The target is a sulfotransferase family protein from Synechococcales.

Target sequence: MIHFAHIPKTGGTSVEKYILSTRITRHAFLDCSFATHRAQSPWNNSSPQHIDGASLRRLFPSNFFTDFFAILRDPINRFISAYLFQMDEPGSKLRQISVNEFIATYLEASFKRNGWCDNHFLPQKRFLHPEGNYKLFYLNSEGMKKVKAYLDELLEIPENFTQIPQVMQSDKQSSIDLKADLTSESINRLKIIYKEDYGIIKSLTHNEP

Starting antibody Fv, numbered sequentially along each chain: VH: QVQLVQSGAEVKKPGASVKVSCKASGYTYSDIIIHWVRQAPGQGLEYMGWINLYRRYLNYAQKFQGRVTMTRDTSISTVYMEVRRLRSDDTAVYYCATLPPGLNVWGQGTLVTVSS VL: DIVMTQSPSSLSASVGDRVTITCRASQNIFNFFHWYQHEPGKAPKLLIYAVDKLKGGVTSRFSGSGSGTDFTLTISTLQPEDFATYYCLQSEYFPYTFGGGTKVDIK

All structures and binding outcomes here are computational estimates, and none has been measured.

## Variant 1: heavy Asn52

Relative to the starting parent, heavy Asn52 to Ile is predicted to bind far worse. The asparagine, in CDR-H2, only grazes target Arg95, yet with isoleucine the complex cannot be modelled with confidence. So faint a contact does not explain the loss, though a branched, nonpolar side chain may fit this site poorly. Asn52 stays.

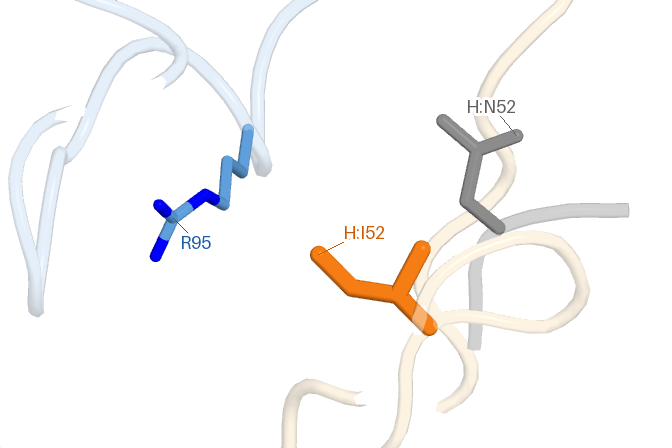
Heavy Asn52 to Ile beside target Arg95, with the old side chain gray, the new one orange and target residues blue. Dashes in these pictures mark polar contacts in a single prediction; the discussion ignores those that don't recur across predictions.

## Variant 2: heavy Tyr29

With heavy Tyr29 to Ser, the modelled complex is likely tighter than with the parent. In CDR-H1, the tyrosine rests against target Asp181, whereas serine hydrogen-bonds to target Asn100. A small hydroxyl side chain appears to suit this polar patch better than a bulky ring. This variant becomes the parent.

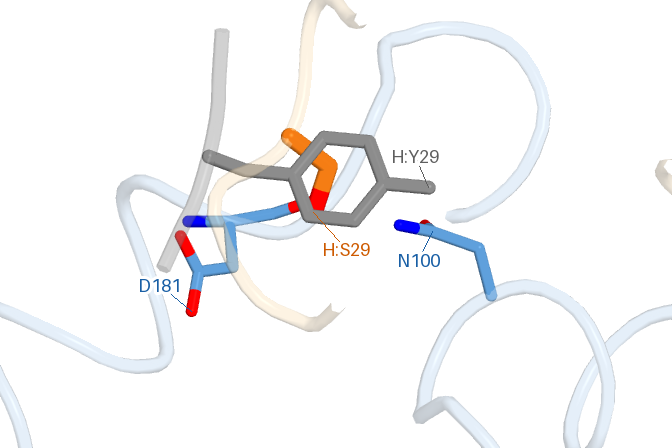
Heavy Tyr29 to Ser, with target Asn100 and Asp181.

## Variant 3: heavy Ser29, light Ala50 and Tyr96

Benchmarked against the parent, the variant combining heavy Ser29 to Ile, light Ala50 to Val and light Tyr96 to Asn ranks lower for predicted binding. Ile29 cannot make the serine's hydrogen bond and merely brushes target Asn100, Asp181 and Thr183. In CDR-L3, Asn96 keeps little of the tyrosine's packing against target Gln96, while Val50 in CDR-L2 is as marginal to target Thr105 as alanine was.

Heavy Pro101 also loses its packing with target Glu101, and light Asn31 with target Tyr106. No single edit can be blamed, and none is kept.

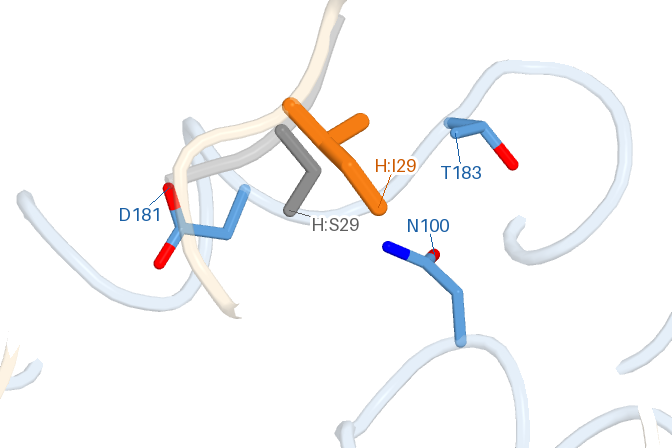
Heavy Ser29 to Ile, with target Asn100, Asp181 and Thr183.

## Variant 4: heavy Pro100

Heavy Pro100 to Asp is predicted to bind better than the parent. The CDR-H3 proline only skims target Tyr106, but aspartate hydrogen-bonds to target Ser98 and lies against target Glu101. Light Tyr96 gains a hydrogen bond to the backbone of target Gln96, while heavy Pro101 stops packing with target Thr105. The new bonds seem to outweigh the cost of bringing two acids together. Asp100 is carried forward.

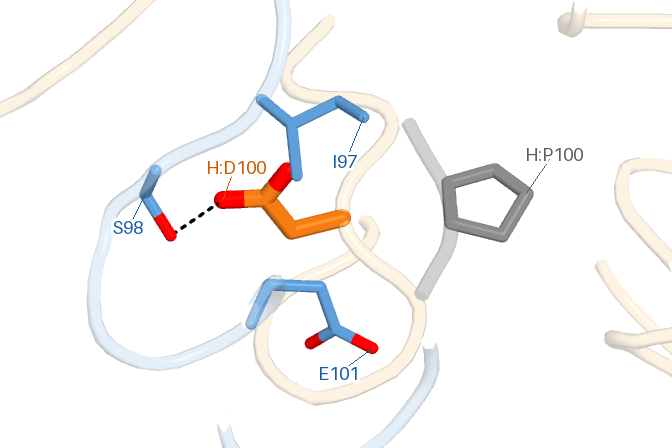
Heavy Pro100 to Asp, with target Ile97, Ser98 and Glu101.

## Variant 5: heavy Asn52

The complex bearing heavy Asn52 to His is expected to be about as tight as the parent's. Asparagine has no stable target contact in this parent. Histidine leans on target Arg95 and hydrogen-bonds to its backbone, and light Phe32 picks up packing with target Lys93. These extra contacts bring no clear predicted gain, although the site seems to accept a polar ring more readily than isoleucine. The parent is unchanged.

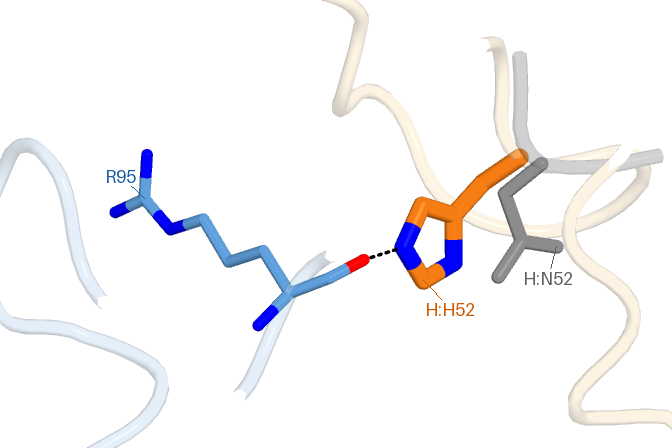
Heavy Asn52 to His, with target Arg95.

## Variant 6: heavy Asp100

Against the parent, heavy Asp100 to Lys ranks far lower for predicted binding. Lysine might look like a natural partner for target Glu101, but no reliable bound arrangement emerges. Losing aspartate's bond to target Ser98 is probably only part of the reason, since proline also lacked it. The long, positive side chain may simply not fit here. Asp100 stays.

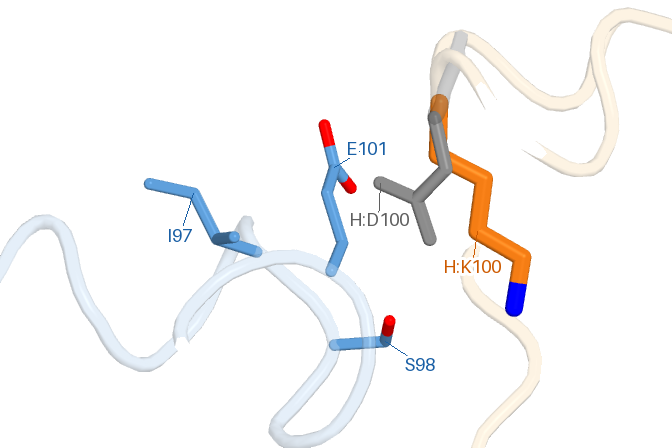
Heavy Asp100 to Lys, with target Ile97, Ser98 and Glu101.

## Variant 7: heavy Asn52 and Gly102, light Phe32

Relative to the parent, the combination of heavy Asn52 to His, heavy Gly102 to His and light Phe32 to Arg is predicted to bind better. His52 again bonds to the backbone of target Arg95. In CDR-H3, His102 keeps glycine's backbone hydrogen bond to target Glu101 and adds a side-chain bond and packing with that residue. In CDR-L1, Arg32 retains phenylalanine's contact with target Tyr106, but gives up target Ile97 and brings positive charge near target Arg113. Light Glu92 gains a backbone hydrogen bond to target Lys93.

His52 alone made little difference, so His102 is a plausible contributor, but its effect is not isolated. All three edits enter the parent.

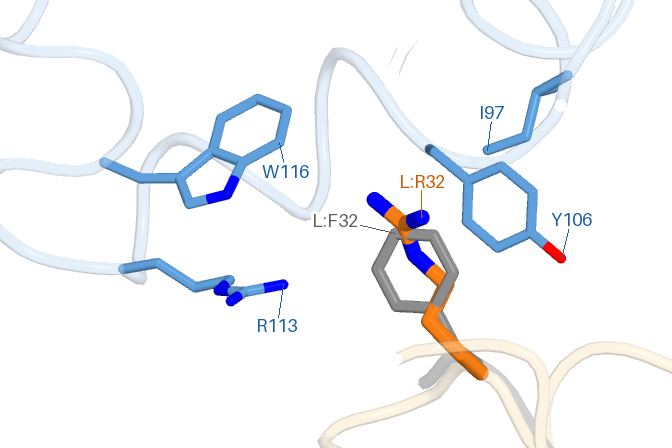
Light Phe32 to Arg, with target Ile97, Tyr106, Arg113 and Trp116.

## Variant 8: heavy Ser30 and Asp31, light Phe30

With heavy Ser30 to Tyr, heavy Asp31 to Val and light Phe30 to Asp, the modelled complex is likely much looser than the parent's. Tyr30 reaches target Asp177 and keeps the backbone bond to target Asp181, but loses serine's side-chain bond to it. Val31 trades aspartate's packing with target Ser98 and bond to the target Val99 backbone for a backbone bond to Asp181. Light Asp30 forms no lasting contact, despite a charge opposite to that of target Arg113, against which the phenylalanine lay.

Heavy Trp50 also loses its bond to target Gln96, and heavy His102 loses its backbone bond and packing with target Glu101. The edits are dropped, their separate costs unknown.

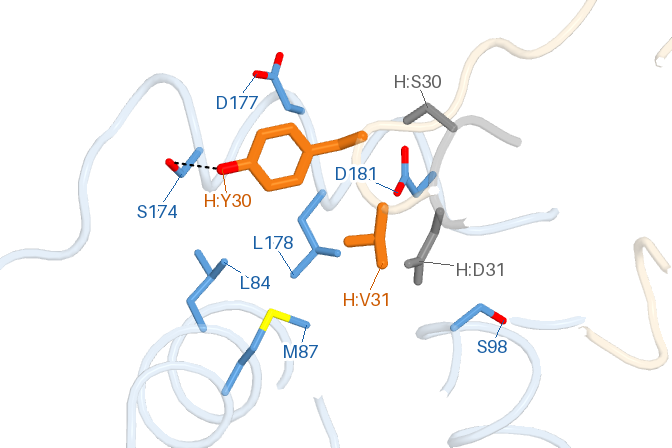
Heavy Asp31 to Val and Ser30 to Tyr, with nearby target residues including Ser98, Asp177 and Asp181.

## Variant 9: heavy Leu103

Benchmarked against the parent, heavy Leu103 to Ile ranks about equally for predicted binding. Both isomers sit at the fringe of target Glu101, so this CDR-H3 swap changes little directly. Heavy Trp50 loses its hydrogen bond to target Gln96 without evident cost. Leu103 stays.

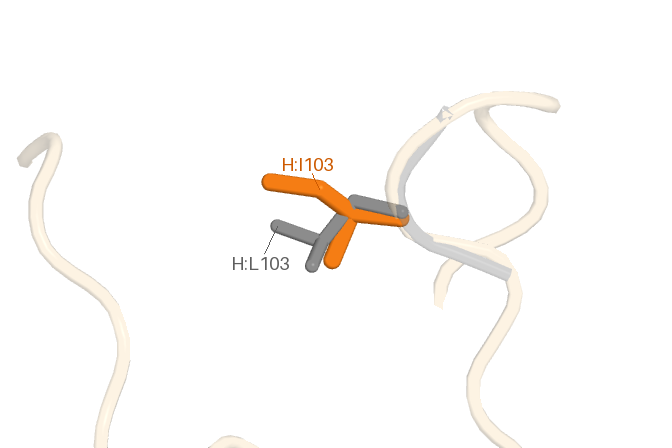
Heavy Leu103 to Ile, with no target residue close enough to be drawn.

## Variant 10: heavy Ser29, light Asn31 and Tyr49

The variant with heavy Ser29 to Leu, light Asn31 to Asp and light Tyr49 to Lys is expected to bind far worse than the parent. Ser29, which in this parent hydrogen-bonds to target Asp181, gives way to a leucine that can only rest against it. Light Asp31 retreats from target Tyr106 to faint contacts with it and target Ala109. Lys49, in the framework, largely loses the tyrosine's packing with target Thr105. Each edit thins an interaction, so the loss may be shared. None is kept.

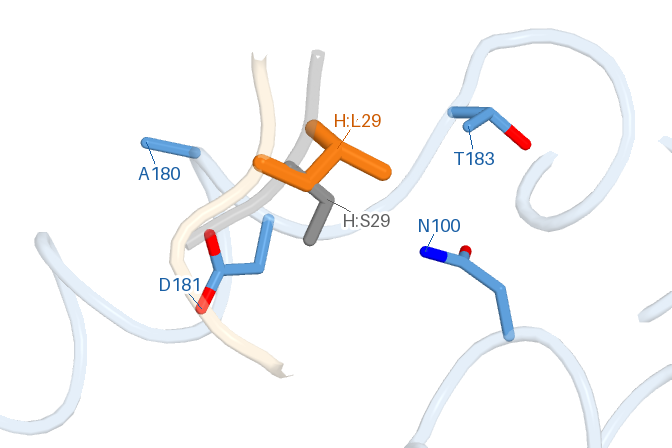
Heavy Ser29 to Leu, with target Asn100, Ala180, Asp181 and Thr183.

## Variant 11: heavy His35

The complex bearing heavy His35 to Asn is predicted to be much looser than the parent's. The CDR-H1 histidine has only a slight contact with target Gln96, and asparagine has no consistent one. Light Phe94 gains packing with target Gln96, while light Asn31 loses it with target Tyr106. These shifts hardly account for so large a drop, and His35 may instead support the surrounding loops. It stays.

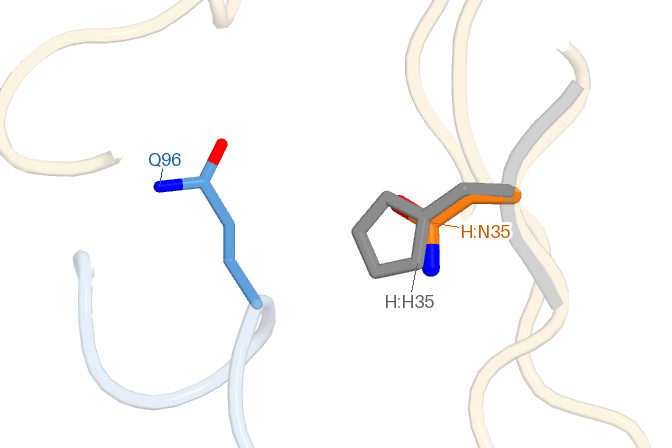
Heavy His35 to Asn, with target Gln96.

## Variant 12: heavy Asp31, light Arg32 and Phe94

The variant with heavy Asp31 to Glu, light Arg32 to Gly and light Phe94 to Ile ranks about level with the parent for predicted binding. Glu31 preserves the contacts with target Ser98 and Val99 and adds a hydrogen bond to target Tyr83, but approaches the like charge of target Asp181. Gly32 removes the positive charge near target Arg113, along with most of the contact with target Tyr106. In CDR-L3, Ile94 fits against target Gly91 and Gln96, where phenylalanine only grazed the latter.

Heavy Ser30 and light Glu92 lose their backbone bonds to target Asp181 and Lys93, respectively. Gains and losses may cancel, and the parent stands.

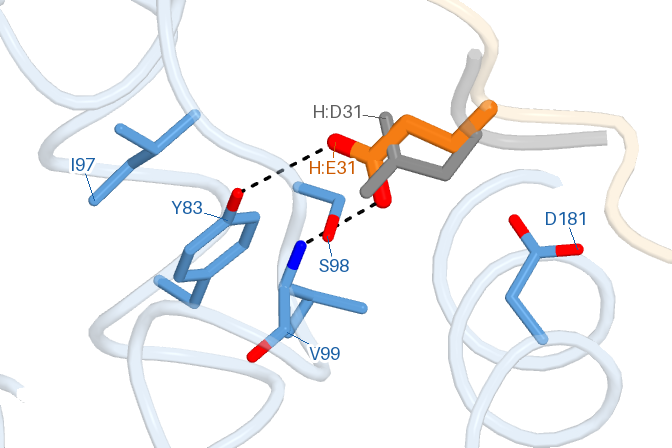
Heavy Asp31 to Glu, with target Tyr83, Ile97, Ser98, Val99 and Asp181.

## Variant 13: light His34

Relative to the parent, light His34 to Leu is predicted to bind about the same. The CDR-L1 histidine scarcely reaches target Tyr106, and leucine makes no persistent contact, suggesting a peripheral site. Heavy Trp50 again loses its bond to target Gln96 with little apparent effect. His34 stays.

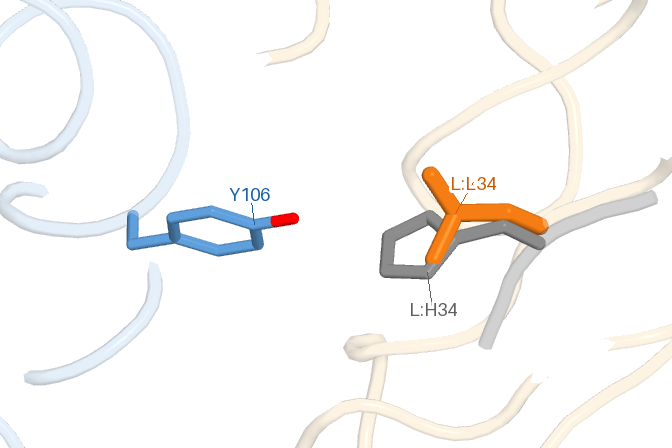
Light His34 to Leu, with target Tyr106.

## Variant 14: heavy Ile33

With heavy Ile33 to Glu, the complex is expected to be far looser than the parent's. The CDR-H1 isoleucine nestles against target Gln96 and Ile97, while the glutamate variant yields no dependable binding geometry. Placing a charge where nonpolar packing was is the probable cause. Ile33 stays.

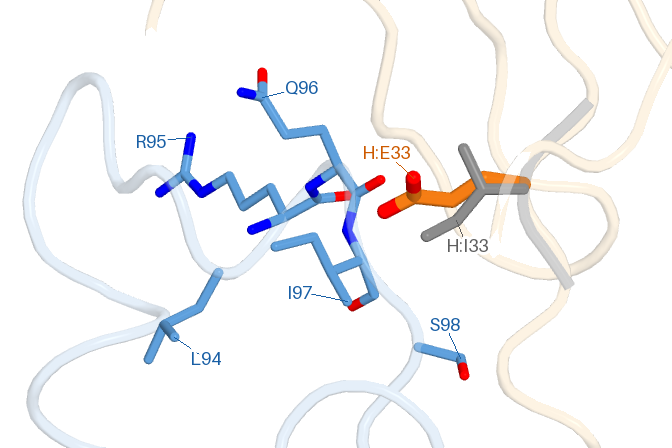
Heavy Ile33 to Glu, laid onto the parent's pose, with target Leu94, Arg95, Gln96, Ile97 and Ser98.

## Final design

The best design is variant 7, predicted to bind far better than the start, with a confidently modelled interface. It carries heavy Tyr29 to Ser, Asn52 to His, Pro100 to Asp and Gly102 to His, plus light Phe32 to Arg.

Final sequence: VH: QVQLVQSGAEVKKPGASVKVSCKASGYTSSDIIIHWVRQAPGQGLEYMGWIHLYRRYLNYAQKFQGRVTMTRDTSISTVYMEVRRLRSDDTAVYYCATLDPHLNVWGQGTLVTVSS VL: DIVMTQSPSSLSASVGDRVTITCRASQNIFNRFHWYQHEPGKAPKLLIYAVDKLKGGVTSRFSGSGSGTDFTLTISTLQPEDFATYYCLQSEYFPYTFGGGTKVDIK

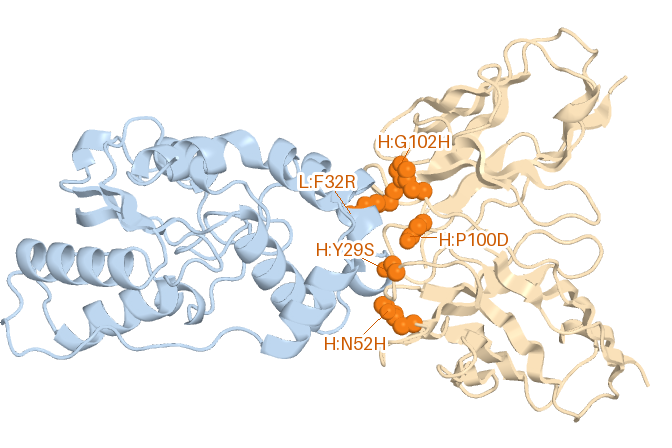
The whole final complex, with the target pale blue, the binder pale orange and side chains that differ from the start as orange spheres.

## What this target wants

The predictions favor short hydrogen-bonding side chains along target Ser98 to Glu101 and at Asp181: serine at heavy 29 and 30, and aspartate at heavy 31 and 100. Heavy His102 adds bonding to target Glu101, and heavy Arg55 forms a salt bridge with Asp181.

Around target Met87 and Arg95 to Ile97, the models favor nonpolar and aromatic packing from heavy Ile33, Trp50 and Tyr57 and light Tyr96. Light Phe30, Asn31, Arg32 and Tyr49 cover target Thr105, Tyr106 and Arg113, while light Glu92 pairs with target Lys93 and Arg113. Several of these roles rest on modelled contacts alone.

The clearest edits to avoid, by prediction, are glutamate at heavy 33, asparagine at heavy 35, isoleucine at heavy 52 and lysine at heavy 100. Bulky or nonpolar residues at heavy 29 to 31 also look unfavorable, though the evidence comes mostly from combined edits. Neither an opposite charge nearby nor an extra contact is enough to ensure better predicted binding.